Client: Which surface of my target, a bacterial sensory box histidine kinase/response regulator, does this nanobody cover?

Target sequence: MPNKPLKIMLIDDEDIVGKRLKPALEKTGDLVETFQDGEQALARFNEMPFDIVVTDIRMEKMDGIEILEKVLARSSTTKVIIITGYATVEIAREALSKGAFDFIAKPFKPVDLREIIKRASKELGC

Starting nanobody: QVQLQESGGGLVQPGGSLRLSCAASGFTYEVLLESWVRQAPGEGREWVSVIKPSSGTTYYVDSVKGRFTIARDNVKNTLYLLMDSLKSDDTAVYYCAKLERLRGNPTKEYWGQGTQVTVSS

A model of the two together, with the target as the first chain:
């Protein structure tokens, strides 16, 4: 069955991360919008729905856990994936218990993130 | 109905070993995270180790790295904590906790009754 393109929001305050991940995620035909600022990302999320939000956990102004909570407060169907520069017991528990679909530790290859996105898309009914 | 039952605690000397077990039943949805949590007298709860059942990936707090091993037996649906090189500071009640993703995004965490581990000479 052909699937419609996913709308993916990618949030990371490092410009090079968005520049590398956006084309890699778009290879499957998905639509990716990148943001370096959590407030701008959330403003965009309020304008239109996204299927998947991928956010780094540590950013200077707004962390990814706050983004997770705000996205899920708005949307019961959006799947949030957390990227972290280090994975700890605390981070794993906090992200998942607050409703993140999954998390992935840096460094990772774009294919690893695409596999998580594939699993998330199956729960979206795509 | 979800049931979690820990076993395997006891009294051991410093440097000794124990294996804790957590038998589980009754989950309806995916279990995202399985954990061992300890609480020493007069202290808060500490998540000492977690495992993601989907990938087998494990995490440990620094105080137990290299000494404790979390593992699952999928056939028996049992979670283990293998504890080596035990220290007096490891004395606590140890709980099994499992995080279930309900329908959609909400989660619920279930807890066992706990098993006492006492390390003393």
């Amino acid at each position: 069955m052909p699937n419609k393109p996913l709308k993916i929001m990618l949030i990371d305050d490092e410009d090079i991360v968005g520049k590398r991940l956006k084309p890699a995620l778009e290879k499957t035909g998905d639509l990716v919008e990148t943001f370096q600022d959590g407030e701008q990302a959330l403003a965009r999320f309020n304008e239109m729905p996204f299927d998947i939000v991928v956010t780094d956990i540590r950013m200077e102004k707004m962390d990814g856990i706050e983004i997770l909570e705000k996205v899920l407060a708005r949307s019961s169907t959006t799947k949030v994936i957390i990227i972290t520069g280090y994975a700890t017991v605390e981070i794993a528990r906090e992200a998942l218990s607050k409703g993140a679909f999954d998390f992935i530790a840096k460094p990772f290859k774009p294919v690893d993130l695409r596999e998580i996105i594939k699993r998330a898309s199956k729960e979206l009914g795509c | 109905q979800v049931q979690l039952q820990e076993s395997g605690g006891g009294l051991v000397q410093p440097g000794g070993s124990l294996r804790l077990s957590c038998a589980a039943s009754g989950f309806t949805y995916e279990v995202l995270l399985e954990s061992w949590v300890r609480q020493a007298p007069g202290e808060g709860r500490e998540w000492v180790s977690v495992i993601k059942p989907s990938s087998g990936t494990t995490y440990y707090v620094d105080s137990v790295k290299g000494r404790f091993t979390i593992a699952r037996d999928n056939v028996k649906n049992t979670l283990y904590l293998l504890m080596d090189s035990l220290k007096s500071d490891d004395t606590a009640v140890y709980y099994c906790a499992k995080l279930e993703r309900l329908r959609g995004n909400p989660t619920k965490e279930y807890w066992g009754q706990g098993t006492q581990v006492t390390v003393s000479s």

Consultant: It covers a helix bearing target V89, A92, R93, L96 and S97, and the adjoining loop and strand at F101, D102 and F103, reaching out to K79 and E123. Numbering is sequential along each chain, with no antibody scheme. Every structure and outcome here is predicted rather than measured.

Client: Binder Y59, in CDR2, rests against target A87, T88, V89, A92 and F103. Does Y to K at position 59 hurt or help binding?

Consultant: It is predicted to hurt badly. No reliable binding arrangement emerges, probably because a flexible, charged chain replaces a ring on a largely nonpolar patch.

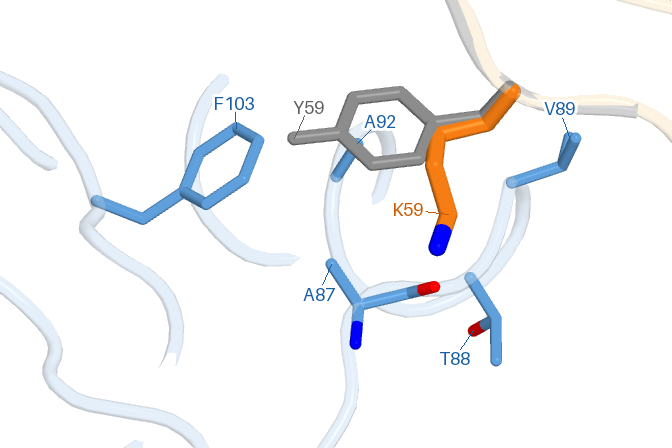
Y to K at position 59, overlaid on the earlier pose, with the old side chain gray, the new one orange, and target A87, T88, V89, A92 and F103 blue. Dashes in these pictures mark polar contacts in a single prediction; the discussion ignores those that don't recur across predictions.

Client: Does Y to T at position 59, on that same patch, favour or disfavour binding?

Consultant: It strongly disfavours predicted binding. Threonine keeps only target V89, the nanobody shifts, and binder N105 loses its hydrogen bonds to target S76 and K79. Threonine seems too small to span the patch.

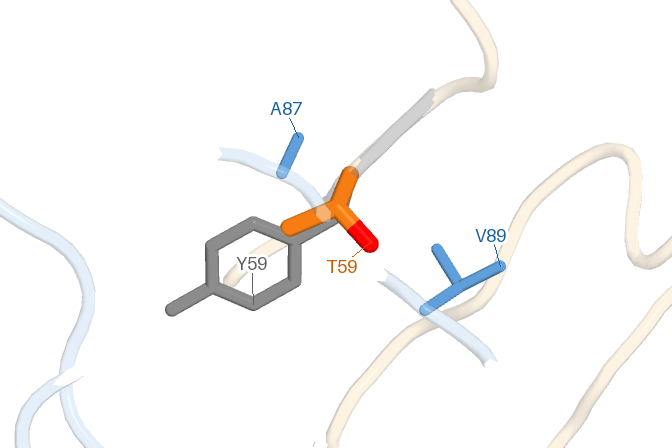
Y to T at position 59, with the old binder overlaid on the new pose beside target A87 and V89.

Client: Before I order Y to E at position 59, replacing the same ring, does it hurt binding?

Consultant: Yes, modelled binding suffers greatly, with no dependable placement. The patch appears to tolerate neither charge, and the starting design remains the running best.

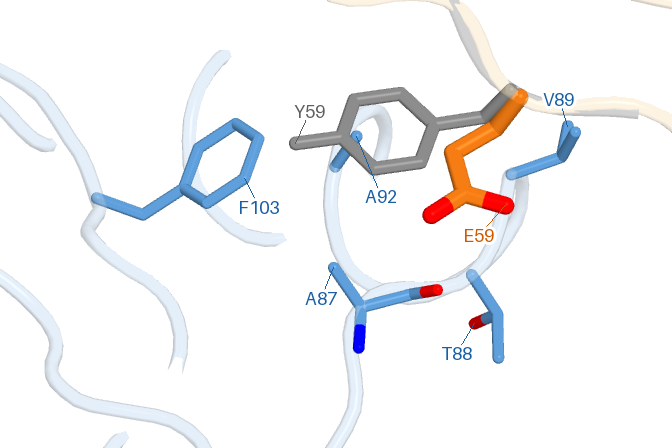
Y to E at position 59, overlaid on the earlier pose near target A87, V89 and F103.

Client: Take L to M at position 32, Y to F at 59, G to L at 104 and N to E at 105. Besides the Y59 contacts, binder L32 touches target L96, G104 grazes target K79, and N105 meets target L72 and hydrogen-bonds to K79 and the S76 backbone. Is this worth synthesizing for tighter binding?

Consultant: No, it is expected to bind worse. The nanobody shifts, putting F59 against target Y86, V89, F103 and A105. Binder M32 keeps its contact, but L104 and E105 have no lasting partners. Losing the asparagine's hydrogen bonds may matter, though no substitution is isolated.

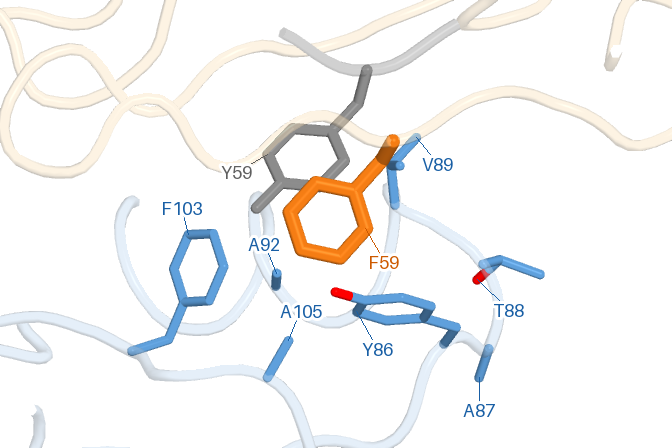
Y to F at position 59, with target Y86, V89, F103 and A105 among the residues shown.

Client: Consider L to Q at position 33, V to Y at 50, Y to I at 59 and G to Y at 104. Binder L33 lies against target R93 and L96, and binder V50 against target V89, with the others as before. Is this an improvement or a liability?

Consultant: It is a severe predicted liability, yielding no trustworthy complex. Added polarity at 33, crowding at 50 or the missing ring at 59 could each contribute.

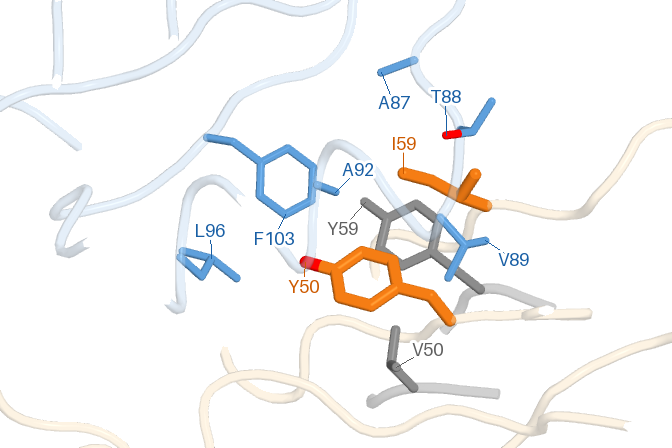
Y to I at position 59 and V to Y at 50, near target V89, A92, L96 and F103.

Client: What about T to I at position 28, R to H at 101, R to K at 103 and P to K at 106? Of these, only binder R101, in CDR3, steadily engages the target, touching F101, hydrogen-bonding to its backbone and forming a salt bridge with E123. Is this a weaker or stronger partner?

Consultant: Stronger, by prediction, and it becomes the running best with all four substitutions. Binder H101 still touches target F101 but loses the polar bonds, while the other three make no sustained contact. The contacts don't explain the gain.

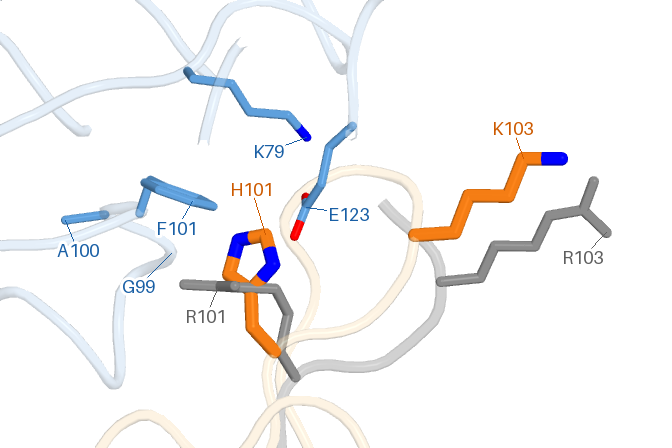
R to H at position 101 and R to K at 103, near target K79, F101 and E123.

Client: Binder G104, in CDR3, now brushes target S76. Does G to S at position 104 hurt or help?

Consultant: Neither, as computed, so glycine stays. Serine also just brushes S76. The backbone of binder K103 gains a hydrogen bond to target K79, apparently to little effect.

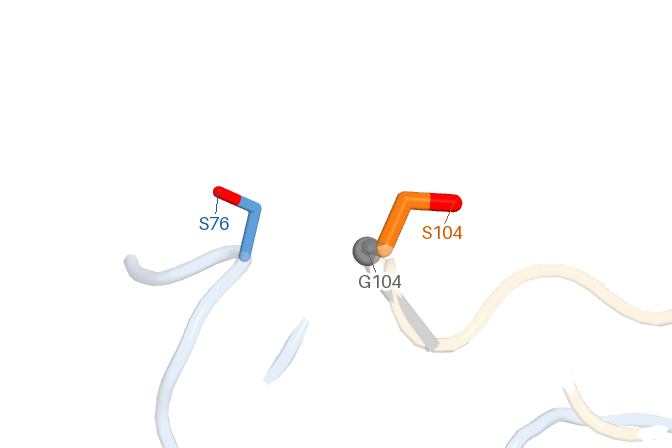
G to S at position 104, beside target S76.

Client: Binder K52, in CDR2, forms a salt bridge with target D102, and both leans on target F103 and hydrogen-bonds to its backbone. Does V in its place, K to V at position 52, favour or disfavour binding?

Consultant: It heavily disfavours modelled binding. Valine hardly reaches either residue. New hydrogen bonds from binder S54 and H101 to target D102 and E123, respectively, seemingly cannot replace lysine's reach and charge.

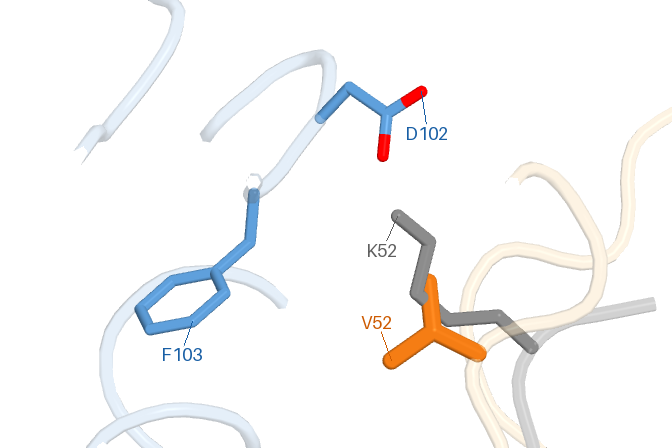
K to V at position 52, beside target D102 and F103.

Client: Binder V50, in CDR2, sits against target V89. Before V to E at position 50 goes on my order sheet, does it hurt binding?

Consultant: Yes, predicted binding suffers severely, and the nanobody finds no convincing placement. Burying a carboxylate against nonpolar V89 is probably too costly.

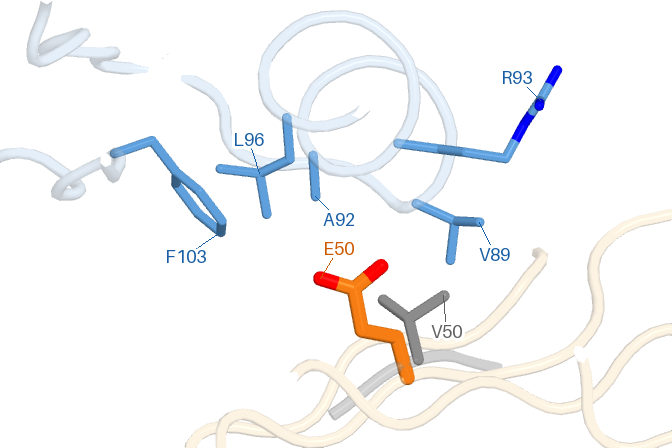
V to E at position 50, overlaid on the earlier pose near target V89, A92 and F103.

Client: Binder L33, in CDR1, now nestles against target A92, R93 and L96. Is L to T at position 33 worth synthesizing?

Consultant: No, it is expected to bind far worse. Threonine only skims target R93, L96 and F103, and binder V61 loses contact with target V89. The shorter, more polar side chain likely leaves the helix poorly covered.

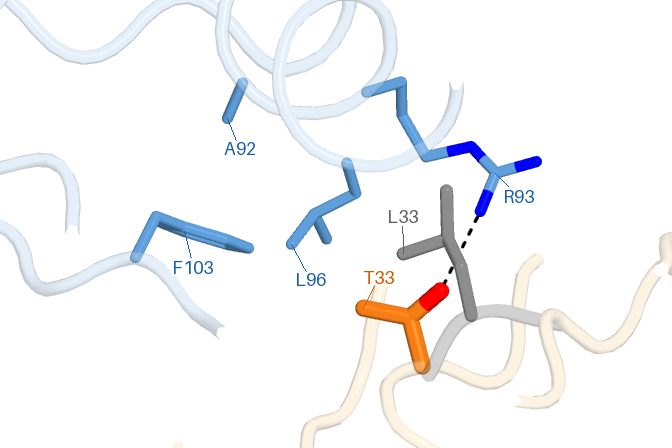
L to T at position 33, with target A92, R93, L96 and F103.

Client: In the running best, binder Y59 contacts target A87, V89 and F103. Does Y to W at position 59 improve binding, or is it a liability?

Consultant: It is a predicted liability. Tryptophan keeps A87 and F103, but both it and binder V61 lose target V89. The ring's shape seems to matter as well as its aromatic character.

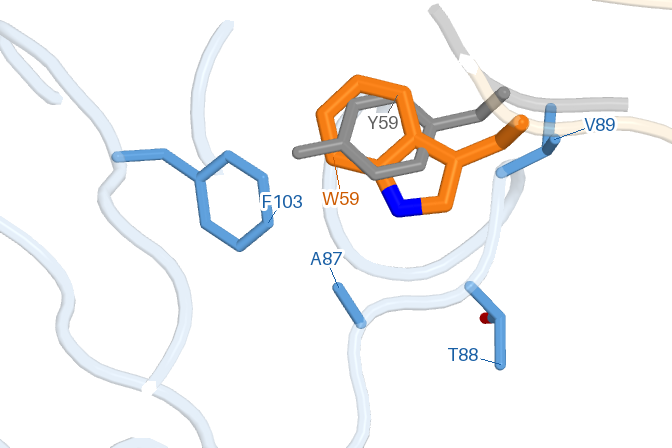
Y to W at position 59, with target A87, T88, V89 and F103.

Client: Binder L32, in CDR1, rests on target L96. Does L to V at position 32 make a weaker or stronger partner?

Consultant: A stronger one in the predictions, so this becomes the running best. Valine only grazes L96, and no contact is gained. A smaller side chain might suit the loop's shape, but the contacts give no explanation.

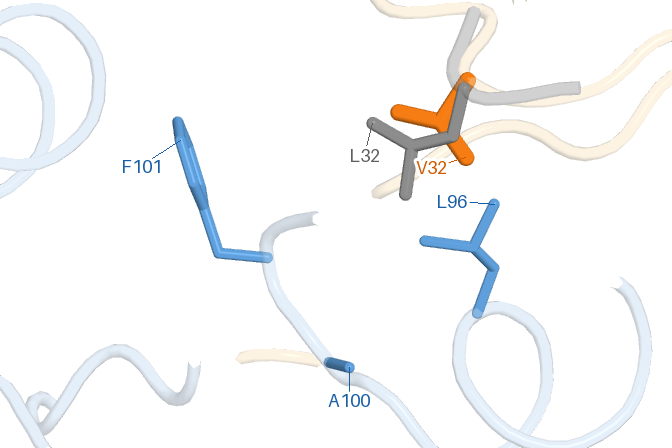
L to V at position 32, near target L96, A100 and F101.

Client: Now take S to E at position 54, L to S at 99, H to Y at 101 and T to L at 107. Binder S54 lightly touches target D102 and R119, and binder L99 covers target L96 and S97. Binder H101 meets target F101 and hydrogen-bonds to the L96 and A100 backbones, while binder T107 touches target S97 and bonds to its backbone. Does this hurt or help?

Consultant: It is predicted to hurt greatly, leaving no credible complex. Lost nonpolar contact, lost backbone hydrogen bonds and an acid near target D102 are all plausible causes that this design cannot separate.

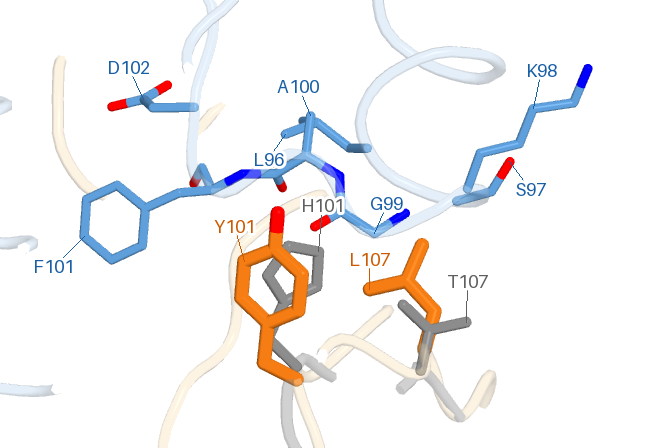
H to Y at position 101 and T to L at 107, overlaid on the earlier pose near target L96, S97, A100 and F101.

Client: Starting from those same histidine contacts, does H to R at position 101 favour or disfavour binding?

Consultant: It favours computed binding and joins the running best. The restored arginine touches target F101, hydrogen-bonds to its backbone and regains the salt bridge with target E123. Its length and charge likely explain this, suggesting the earlier grouped gain came despite the histidine.

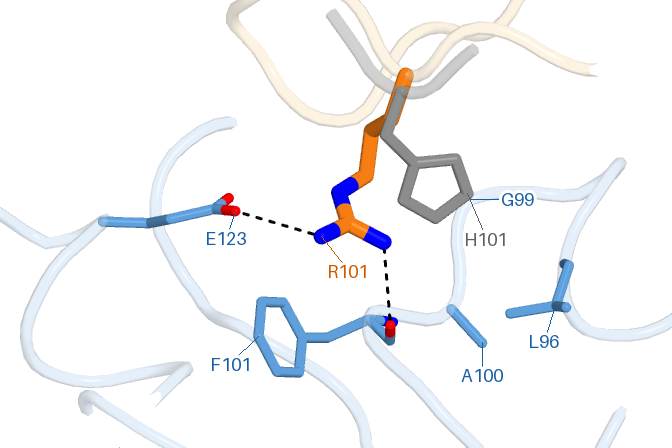
H to R at position 101, near target L96, A100, F101 and E123.

Client: Consider V to F at position 50, Y to I at 59, R to H at 101 and N to W at 105. Binder V50 and Y59 cover the patch around target V89, and R101 bonds as just described. Binder N105 touches target L72 and hydrogen-bonds to K79 and the S76 and T78 backbones. Before I order it, does binding suffer?

Consultant: Yes, greatly, by prediction. Binder F50 and I59 both reach target V89 and F103, but H101 trades arginine's contacts for a hydrogen bond to the target L96 backbone. Binder W105 lies on target L72 and S76 without hydrogen bonds. Lost polar bonds may outweigh the new nonpolar contact, though no single substitution can be blamed.

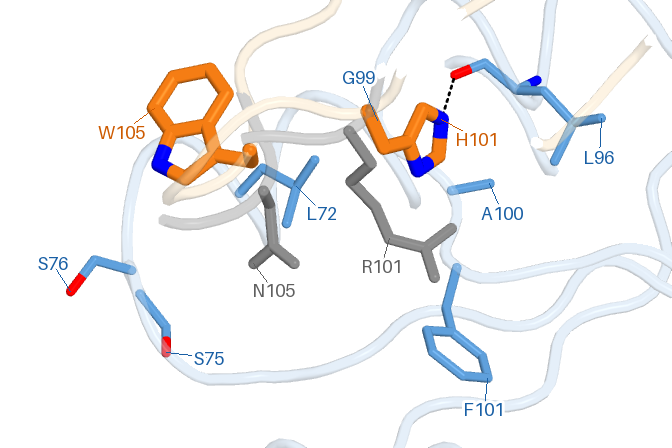
N to W at position 105 and R to H at 101, near target L72, S76, L96 and F101.

Client: Which design is best overall?

Consultant: The one carrying T to I at position 28, L to V at 32, R to K at 103 and P to K at 106, with the original R101 restored. Its interface is confidently modelled, and it is predicted to bind far better than the start.

Final sequence: QVQLQESGGGLVQPGGSLRLSCAASGFIYEVVLESWVRQAPGEGREWVSVIKPSSGTTYYVDSVKGRFTIARDNVKNTLYLLMDSLKSDDTAVYYCAKLERLKGNKTKEYWGQGTQVTVSS

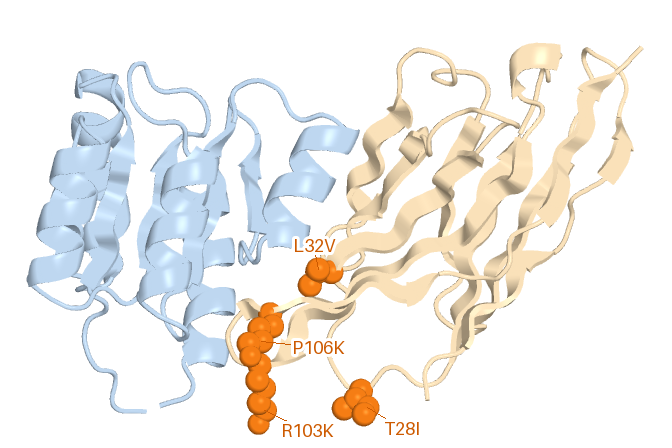
The final complex, with the target pale blue, the binder pale orange and side chains that differ from the start as orange spheres.

Client: So what does this target want from a binder?

Consultant: The predictions favour nonpolar cover over target V89, L96 and F103: tyrosine at binder position 59, leucine at 33 and valine at 50. Beside these, they favour long, positive side chains, with binder K52 reaching target D102 and binder R101 reaching target E123. Binder L99, N105 and T107 look worth keeping, though they change only in groups. Valine is preferred to leucine at 32, and serine at 104 is neutral.

They argue against an acid at 50, either charge at 59, a small residue or larger ring at 59, and short replacements at 33 or 52. The best predicted design keeps those central residues and differs only at positions with little or no remaining target contact.